# Side-chain swaps in a nanobody against an excisionase-family protein

The target is an excisionase-family protein from Hyphomicrobiales that contains a DNA-binding domain.

Target sequence: MDSAVRDALIKDLTVSVETAGKAFGIGRNAAYAACANLQIPSVRIGGRIVVPTAPLRKMLGIDVGAQ

Starting nanobody: QVQLVETGGGLVQAGGSLRLSCATSGFTSGILIKGWYRQAPGKERELVASITNRGNAYYADSVKGRFTISRDNAKNTISLEMNSLKPDDTAVYYCNILLKSSSGPGNWGQGTQVTVSS

The predicted pose of the binder on its target:
């Protein structure tokens, strides 16, 4: 996993769908499809879809210490 | 083409338990995520639990502590152990998988009905 992607998952509350896709090793279109199929958790905020990092870290096994 | 067959649903009283099973076949690339989903009448389908190819499980808040997802990679099966069932868990339950090379919406199986009576 790219270190910039890993840092975003640890430091930010949400990431773009494309960034979440990079964490799983899939492209932008596949990541949007995975969100639509509920395989990657996402939320819609206005006209934008973002991925909460807490559930994403759990799925990827990224430990940030105090849970 | 991916085949997904859900079994193990049924009618159970509140507080009861069920174990769902999903047989998977026909995939041509590695599986990244395996998941269980549910859809109650008049509601949108929602993620219940998922497990990644490294074995990390994720659960919706509404089922944490009550449901356990597991897998048997040798048999290509995914299981969902459901304990302390509530009427709000009533839904059709579906499994699905995310493949490394998938780029479009996957297909869904027929699902298995779970009905929890009070």
């Amino acid at each position: 996993m790219d270190s910039a992607v890993r840092d975003a998952l640890i430091k930010d509350l949400t990431v773009s769908v494309e960034t979440a896709g990079k964490a799983f090793g899939i492209g932008r279109n596949a990541a949007y499809a995975a969100c639509a199929n509920l395989q990657i958790p996402s939320v819609r905020i206005g006209g934008r879809i973002v991925v909460p990092t807490a559930p994403l870290r759990k799925m990827l096994g990224i430990d940030v210490g105090a849970q | 083409q991916v085949q997904l067959v859900e079994t193990g649903g049924g009618l159970v009283q509140a507080g009861g338990s069920l174990r769902l099973s999903c047989a998977t076949s026909g995939f041509t690339s590695g599986i990244l995520i395996k998941g269980w989903y549910r859809q109650a009448p008049g509601k949108e389908r929602e993620l219940v639990a998922s497990i990644t190819n490294r074995g990390n499980a994720y659960y919706a808040d509404s089922v944490k502590g009550r449901f356990t997802i597991s897998r048997d990679n040798a048999k290509n099966t995914i299981s969902l152990e459901m304990n302390s069932l509530k009427p709000d868990d009533t839904a059709v339950y579906y499994c699905n998988i995310l493949l490394k090379s998938s780029s479009g919406p996957g297909n869904w199986g027929q699902g298995t009905q779970v009905t929890v009576s009070s």

The site combines the target's helical residues F24, A34, P55, K58 and M59 with its loop residues L38 and Q39. Initially, the binder's CDR1 meets F24, CDR2 covers P55, K58 and M59, CDR3 reaches A34 and Q39, and the framework rests on L38.

Numbering is sequential along each chain and follows no antibody scheme. All structures and binding effects are computed, not measured.

## 1. N96G/L98M

Problem: Does the binder variant N96G/L98M damage the interface?

Solution: Yes, binding is predicted to suffer. In CDR3, L98 lies against target A34 and Q39, while N96 grazes Q39. The variant cannot be placed reliably, so its contacts are unknown. A flexible glycine or the loss of leucine's branched shape could be responsible. The starting design stays.

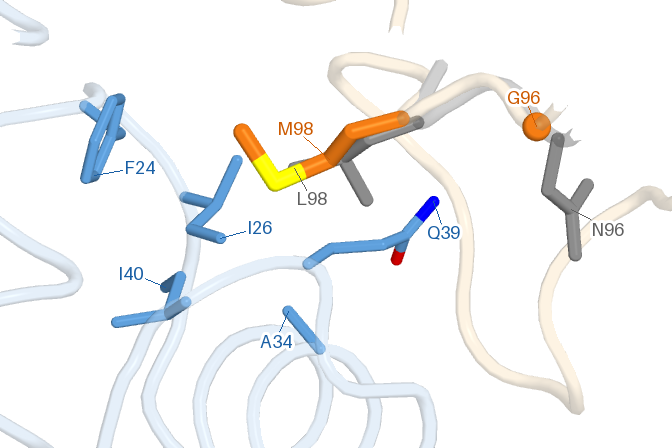
N96G/L98M is shown near target A34 and Q39, with old side chains gray, new ones orange and target residues blue. Here and below, any dashes link polar atoms that lie close in one sampled model; the text goes by what most predictions agree on, which may be fewer bonds.

## 2. L32I

Problem: What does L32I do to binding?

Solution: Large predicted improvement. In CDR1, L32 only skims target F24 and I26, whereas I32 packs against F24. Branching closer to the backbone probably brings hydrophobic surface nearer that ring. This becomes the best design so far.

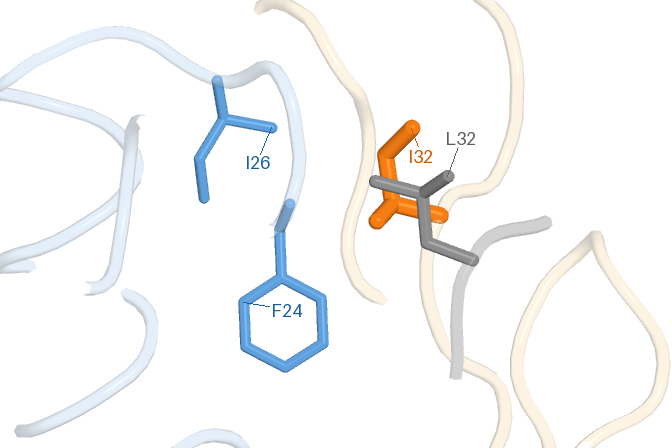
L32I is shown beside target F24 and I26.

## 3. A57T/G106P

Problem: Is A57T/G106P enhancing, neutral or detrimental for affinity?

Solution: Detrimental, the prediction says. CDR2 position 57 grazes target K58 either way, and CDR3 position 106 now brushes target Q39 as well as N37. Binder P105 and W108 even gain contacts with N37, so the contacts do not explain the decline. Neither swap is kept.

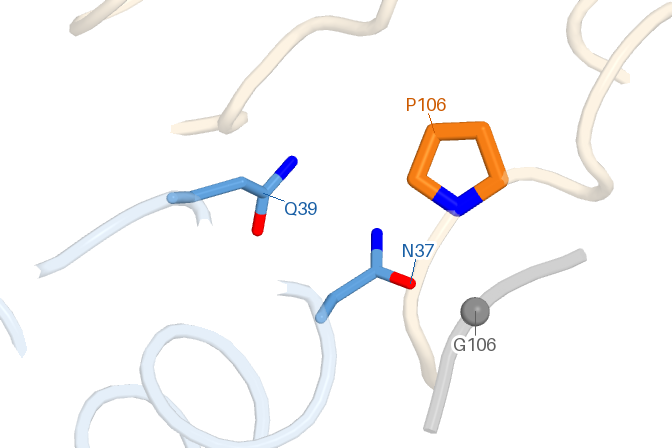
G106P is shown with target N37 and Q39.

## 4. I32N/K100R

Problem: What is the likely effect of I32N/K100R?

Solution: A large loss in binding is expected. Beforehand, binder I32 rests on target F24, and K100 in CDR3 hydrogen-bonds to the backbone of target G25. Afterwards, no dependable arrangement emerges. Polar asparagine plausibly suits the ring poorly, though its effect is not isolated. Both swaps are dropped.

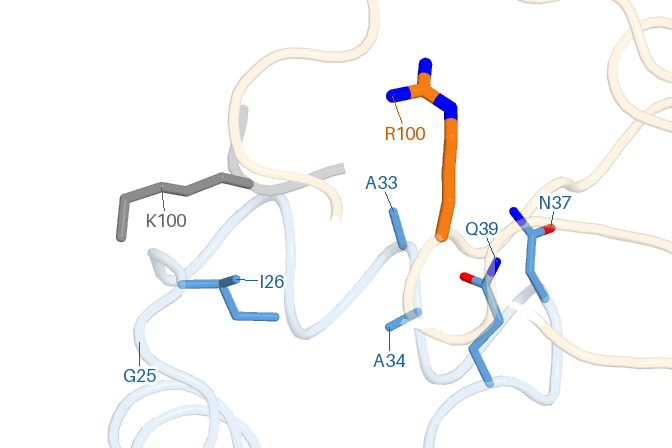
K100R is shown near target G25 and I26, with the variant laid onto the earlier design's pose.

## 5. N56R/G106N

Problem: Would N56R/G106N make a stronger or weaker binder?

Solution: Much weaker, as modelled. In CDR2, N56 packs against target L60, while R56 reaches target G61 and forms a salt bridge with D63. Binder position 106 loses its light touch on target N37. Among other shifts, binder Y58 leaves target P55 and binder L98 leaves target A34. This rearrangement may outweigh the salt bridge, and the variant is discarded.

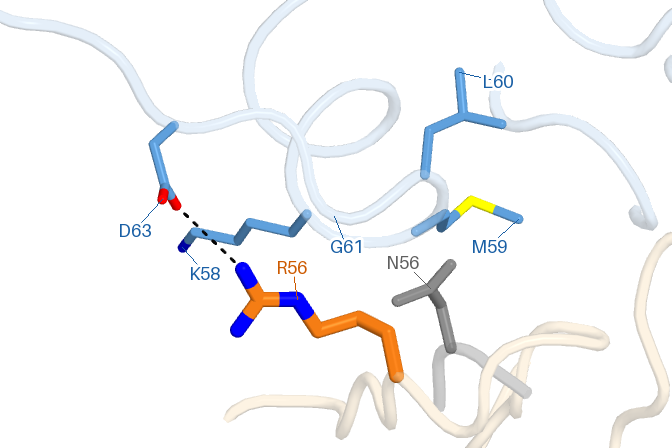
N56R is shown with target L60, G61 and D63.

## 6. S29F

Problem: Does S29F harm the interface?

Solution: Yes, binding is expected to suffer. Neither residue at this CDR1 position touches the target consistently, and binder W108 gains a hydrogen bond to target N37. The contacts leave the loss unexplained. S29 stays.

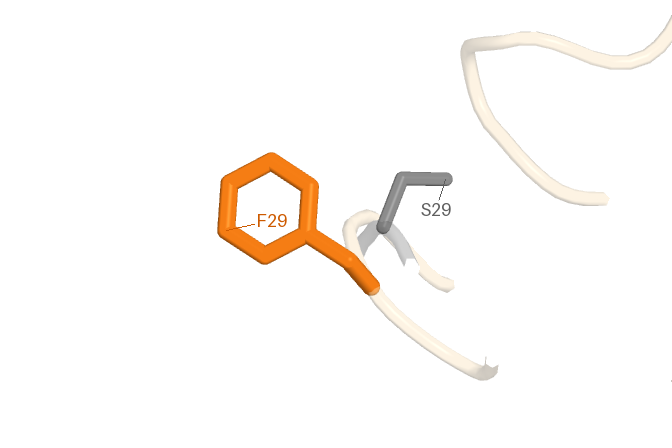
S29F is shown with the old binder laid onto the new pose and no target residue close enough to draw.

## 7. I33Y/P105T

Problem: Briefly, what is the binding consequence of I33Y/P105T?

Solution: Steep predicted decline. In CDR1, Y33 keeps isoleucine's contact with target F24, adds M59 and hydrogen-bonds to the Q39 backbone. In CDR3, position 105 still grazes target A33 but no longer N37. Other contacts form, but framework Y37 and R45 lose target L38, and binder L98 loses target A34. The bulky tyrosine may push the binder out of position. Neither swap survives.

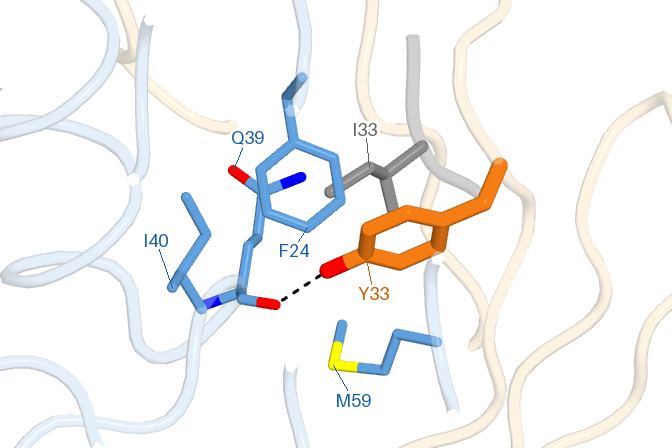
I33Y is shown among target F24, Q39, I40 and M59.

## 8. Y58L/K100R

Problem: How would you classify Y58L/K100R: enhancing, neutral or detrimental?

Solution: Enhancing, by prediction. In CDR2, L58 covers target P55, K58 and M59, as tyrosine does. Binder R100 gives up lysine's hydrogen bond to target G25 and merely skims F24, G25 and I26. Meanwhile, target M59 gains packing from binder I33 and a backbone hydrogen bond from binder N56. The smaller leucine may let these neighbours settle closer. Both swaps carry forward.

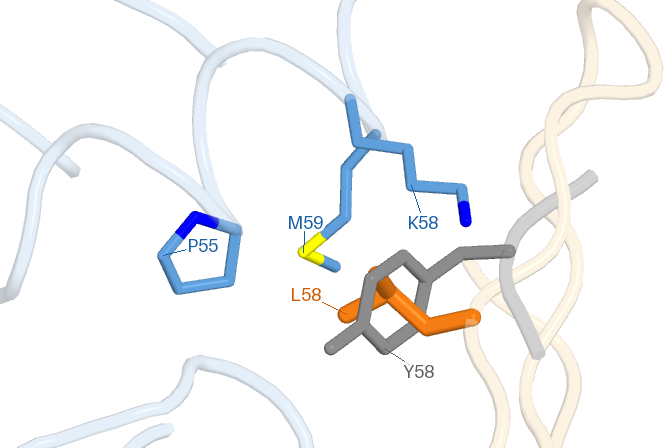
Y58L is shown against target P55, K58 and M59.

## 9. K34Q/G106P

Problem: What is K34Q/G106P likely to do?

Solution: It brings a predicted gain in binding. CDR1 position 34 has no lasting target contact before or after, and binder P106 loses glycine's faint contact with target N37, so contacts do not explain the gain. Proline might stiffen CDR3, but it also appears in the unfavorable third variant, so it cannot take the credit alone. Both swaps join the best design so far.

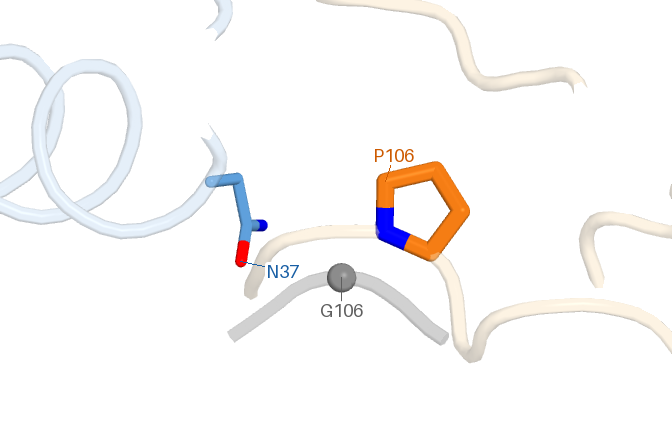
G106P is shown with target N37.

## 10. N96R

Problem: With N96R, is the binder stronger or weaker?

Solution: Predicted to be weaker. Binder N96 grazes target Q39, whereas R96 packs against target N37. The long, charged side chain may cost more to accommodate than that contact repays. N96 stays.

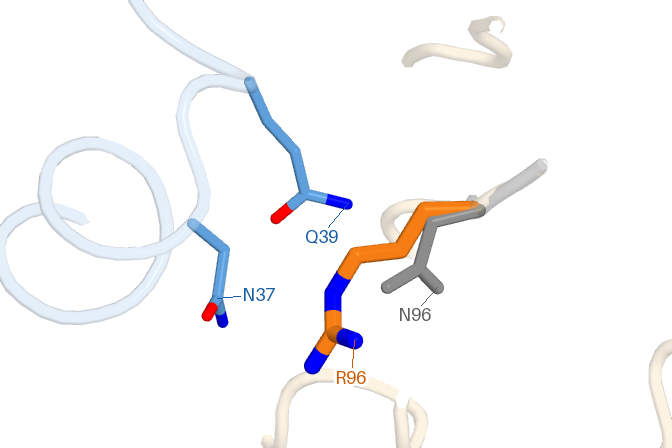
N96R is shown beside target N37 and Q39.

## 11. I32T/R100Y

Problem: Can you tell whether I32T/R100Y damages the interface?

Solution: It is predicted to do so. Binder I32 packs against target F24, which the smaller, more polar T32 hardly reaches. Binder position 100 remains peripheral, brushing target G25 and I26 and now F24. Lost hydrophobic packing is the plausible cause, though the swaps are not separated. Both are dropped.

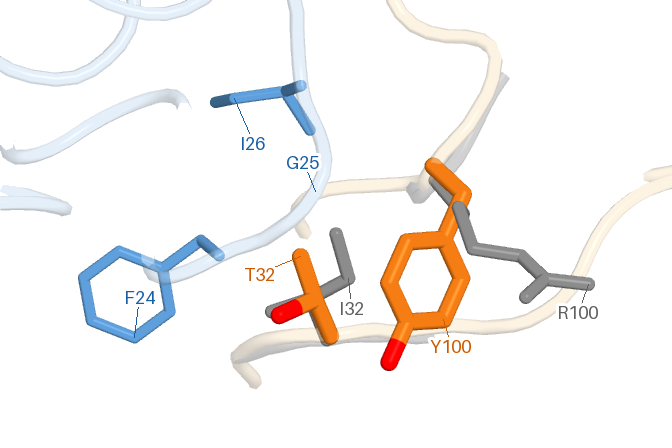
I32T/R100Y is shown with target F24, G25 and I26.

## 12. T52I/L58F

Problem: How would you sum up the effect of T52I/L58F on binding?

Solution: Large computed decline. In CDR2, T52 packs against target M59 and hydrogen-bonds to its backbone. I52 touches target F24, M59 and L60 but has no hydroxyl to make that bond. Binder F58 misses target P55, and binder I33 and N56 both lose M59. Disruption around M59 probably matters, and neither swap is kept.

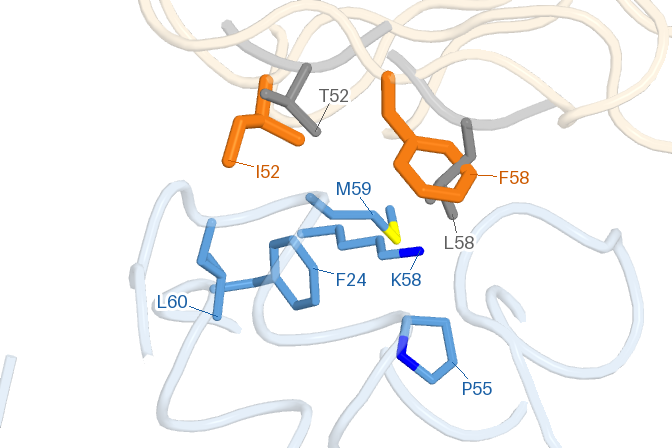
T52I/L58F is shown with target F24, P55, K58, M59 and L60.

## 13. T52I/A57E

Problem: Is the effect of T52I/A57E enhancing, neutral or detrimental?

Solution: Strongly detrimental, as modelled. Binder I52 retains packing against target M59 without threonine's hydrogen bond. Binder I33 trades M59 for target Q39, and binder P105 gains target A33. Binder E57 loses alanine's light contact with target K58 and forms no salt bridge. The missing hydrogen bond is again a suspect. The variant is discarded.

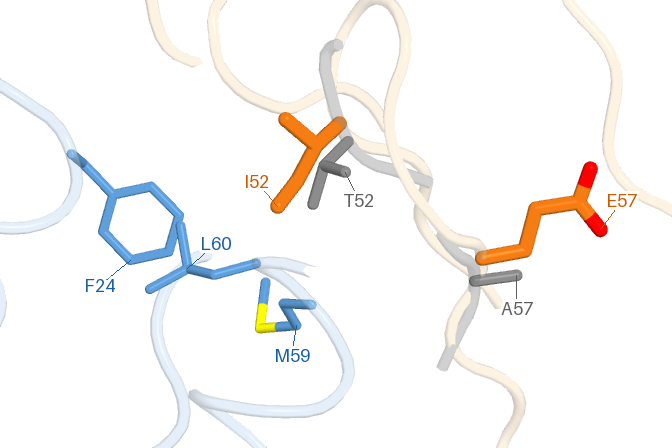
T52I/A57E is shown near target F24, M59 and L60.

## 14. T52K/R100Y

Problem: What effect would you expect from T52K/R100Y?

Solution: A major predicted loss in binding. Binder K52 lies against target F24, M59 and L60, but neither it nor binder N56 retains a hydrogen bond to M59. Binder Y100, like arginine, only skims the target. All three variants replacing T52 fare badly, suggesting that its small size and hydroxyl matter, although each carries a second swap. T52 and R100 stay.

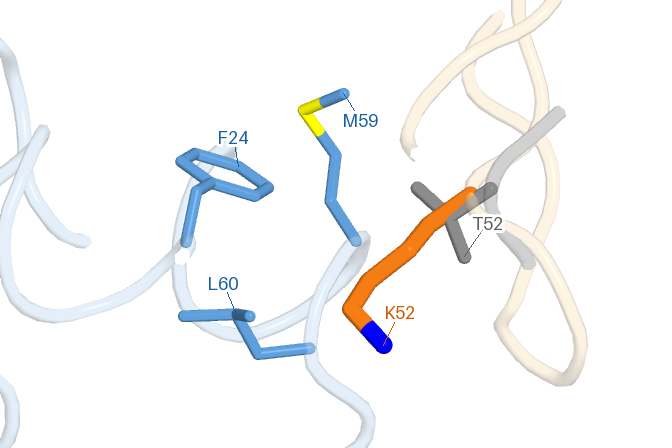
T52K is shown with target F24, M59 and L60.

## 15. I33F

Problem: Would you call the I33F variant a stronger or weaker binder?

Solution: Far weaker, by prediction. Binder I33 contacts both F24 and M59 of the target, and with F33 the model finds no convincing placement. Together with the tyrosine variant, this suggests that an aromatic ring is too bulky here. I33 stays.

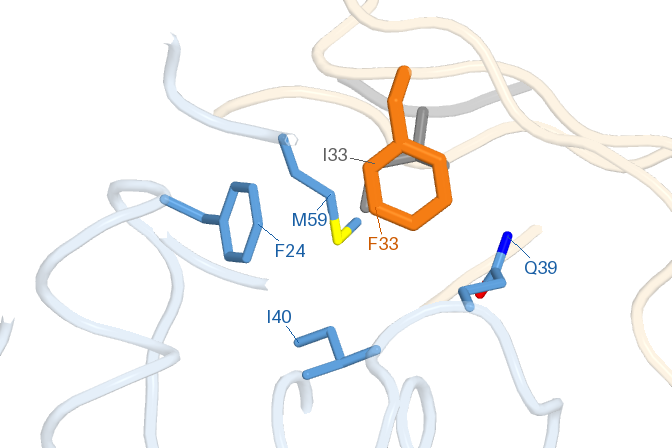
I33F is shown among target F24, Q39, I40 and M59.

## 16. L58Y/P106G

Problem: Does L58Y/P106G hurt the interface?

Solution: Yes, binding is expected to weaken. Binder Y58 keeps leucine's contacts with target P55, K58 and M59, and binder G106 again grazes target N37. However, binder I33 loses M59, a contact that arrives with Y58L/K100R. This fits the idea that leucine permits closer packing, although losing proline may also contribute. Neither reversal is kept.

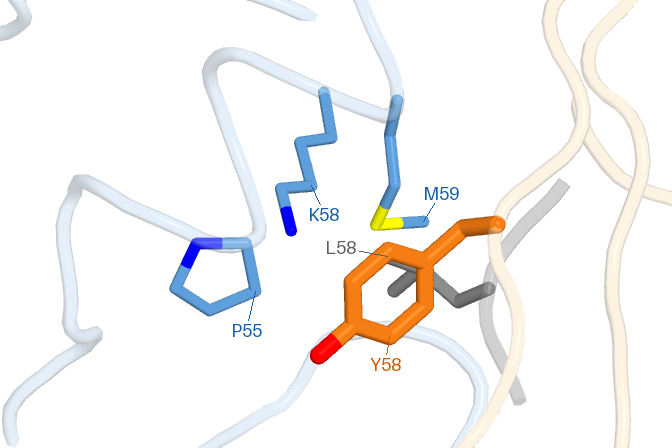
L58Y is shown against target P55, K58 and M59.

## What this target wants from a binder

The best design overall carries L32I/K34Q/Y58L/K100R/G106P. It is predicted to bind far better than the start, with a confidently modelled interface.

Final sequence: QVQLVETGGGLVQAGGSLRLSCATSGFTSGIIIQGWYRQAPGKERELVASITNRGNALYADSVKGRFTISRDNAKNTISLEMNSLKPDDTAVYYCNILLRSSSGPPNWGQGTQVTVSS

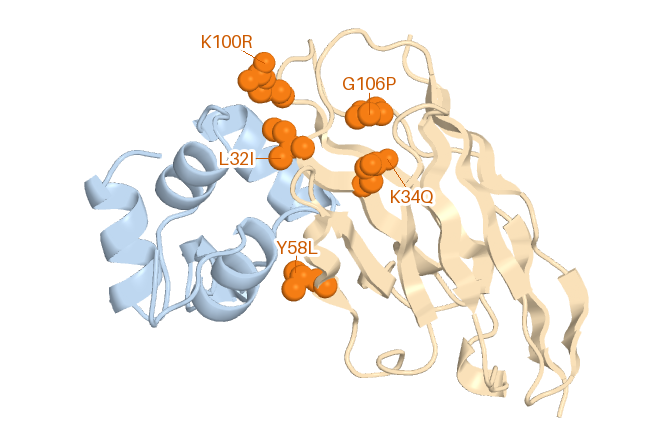
The final complex is shown with the target pale blue, the binder pale orange and side chains that differ from the start as orange spheres.

The predictions favor branched hydrophobic side chains around target F24 and M59: binder I32 against F24, I33 against both, and L58 across target P55, K58 and M59. Of the retained swaps, only L32I is tested alone.

They also favor hydrogen bonds to the target's backbone, apparently above all from a small hydroxyl-bearing residue at binder position 52 to M59. Binder N56 and R54 add bonds to the backbones of target M59 and L60, respectively, and the backbone of binder I97 bonds to target Q39. Alongside, binder Y37 and R45 cover target L38, binder L98 meets target A34, and binder W108 meets target N37.

The predictions argue against polar residues at binder position 32, aromatics at 33, isoleucine or lysine at 52 and arginine at 96. They also disfavor variants that gain new contacts at the expense of established packing or the hydrogen bonds to the backbone of target M59.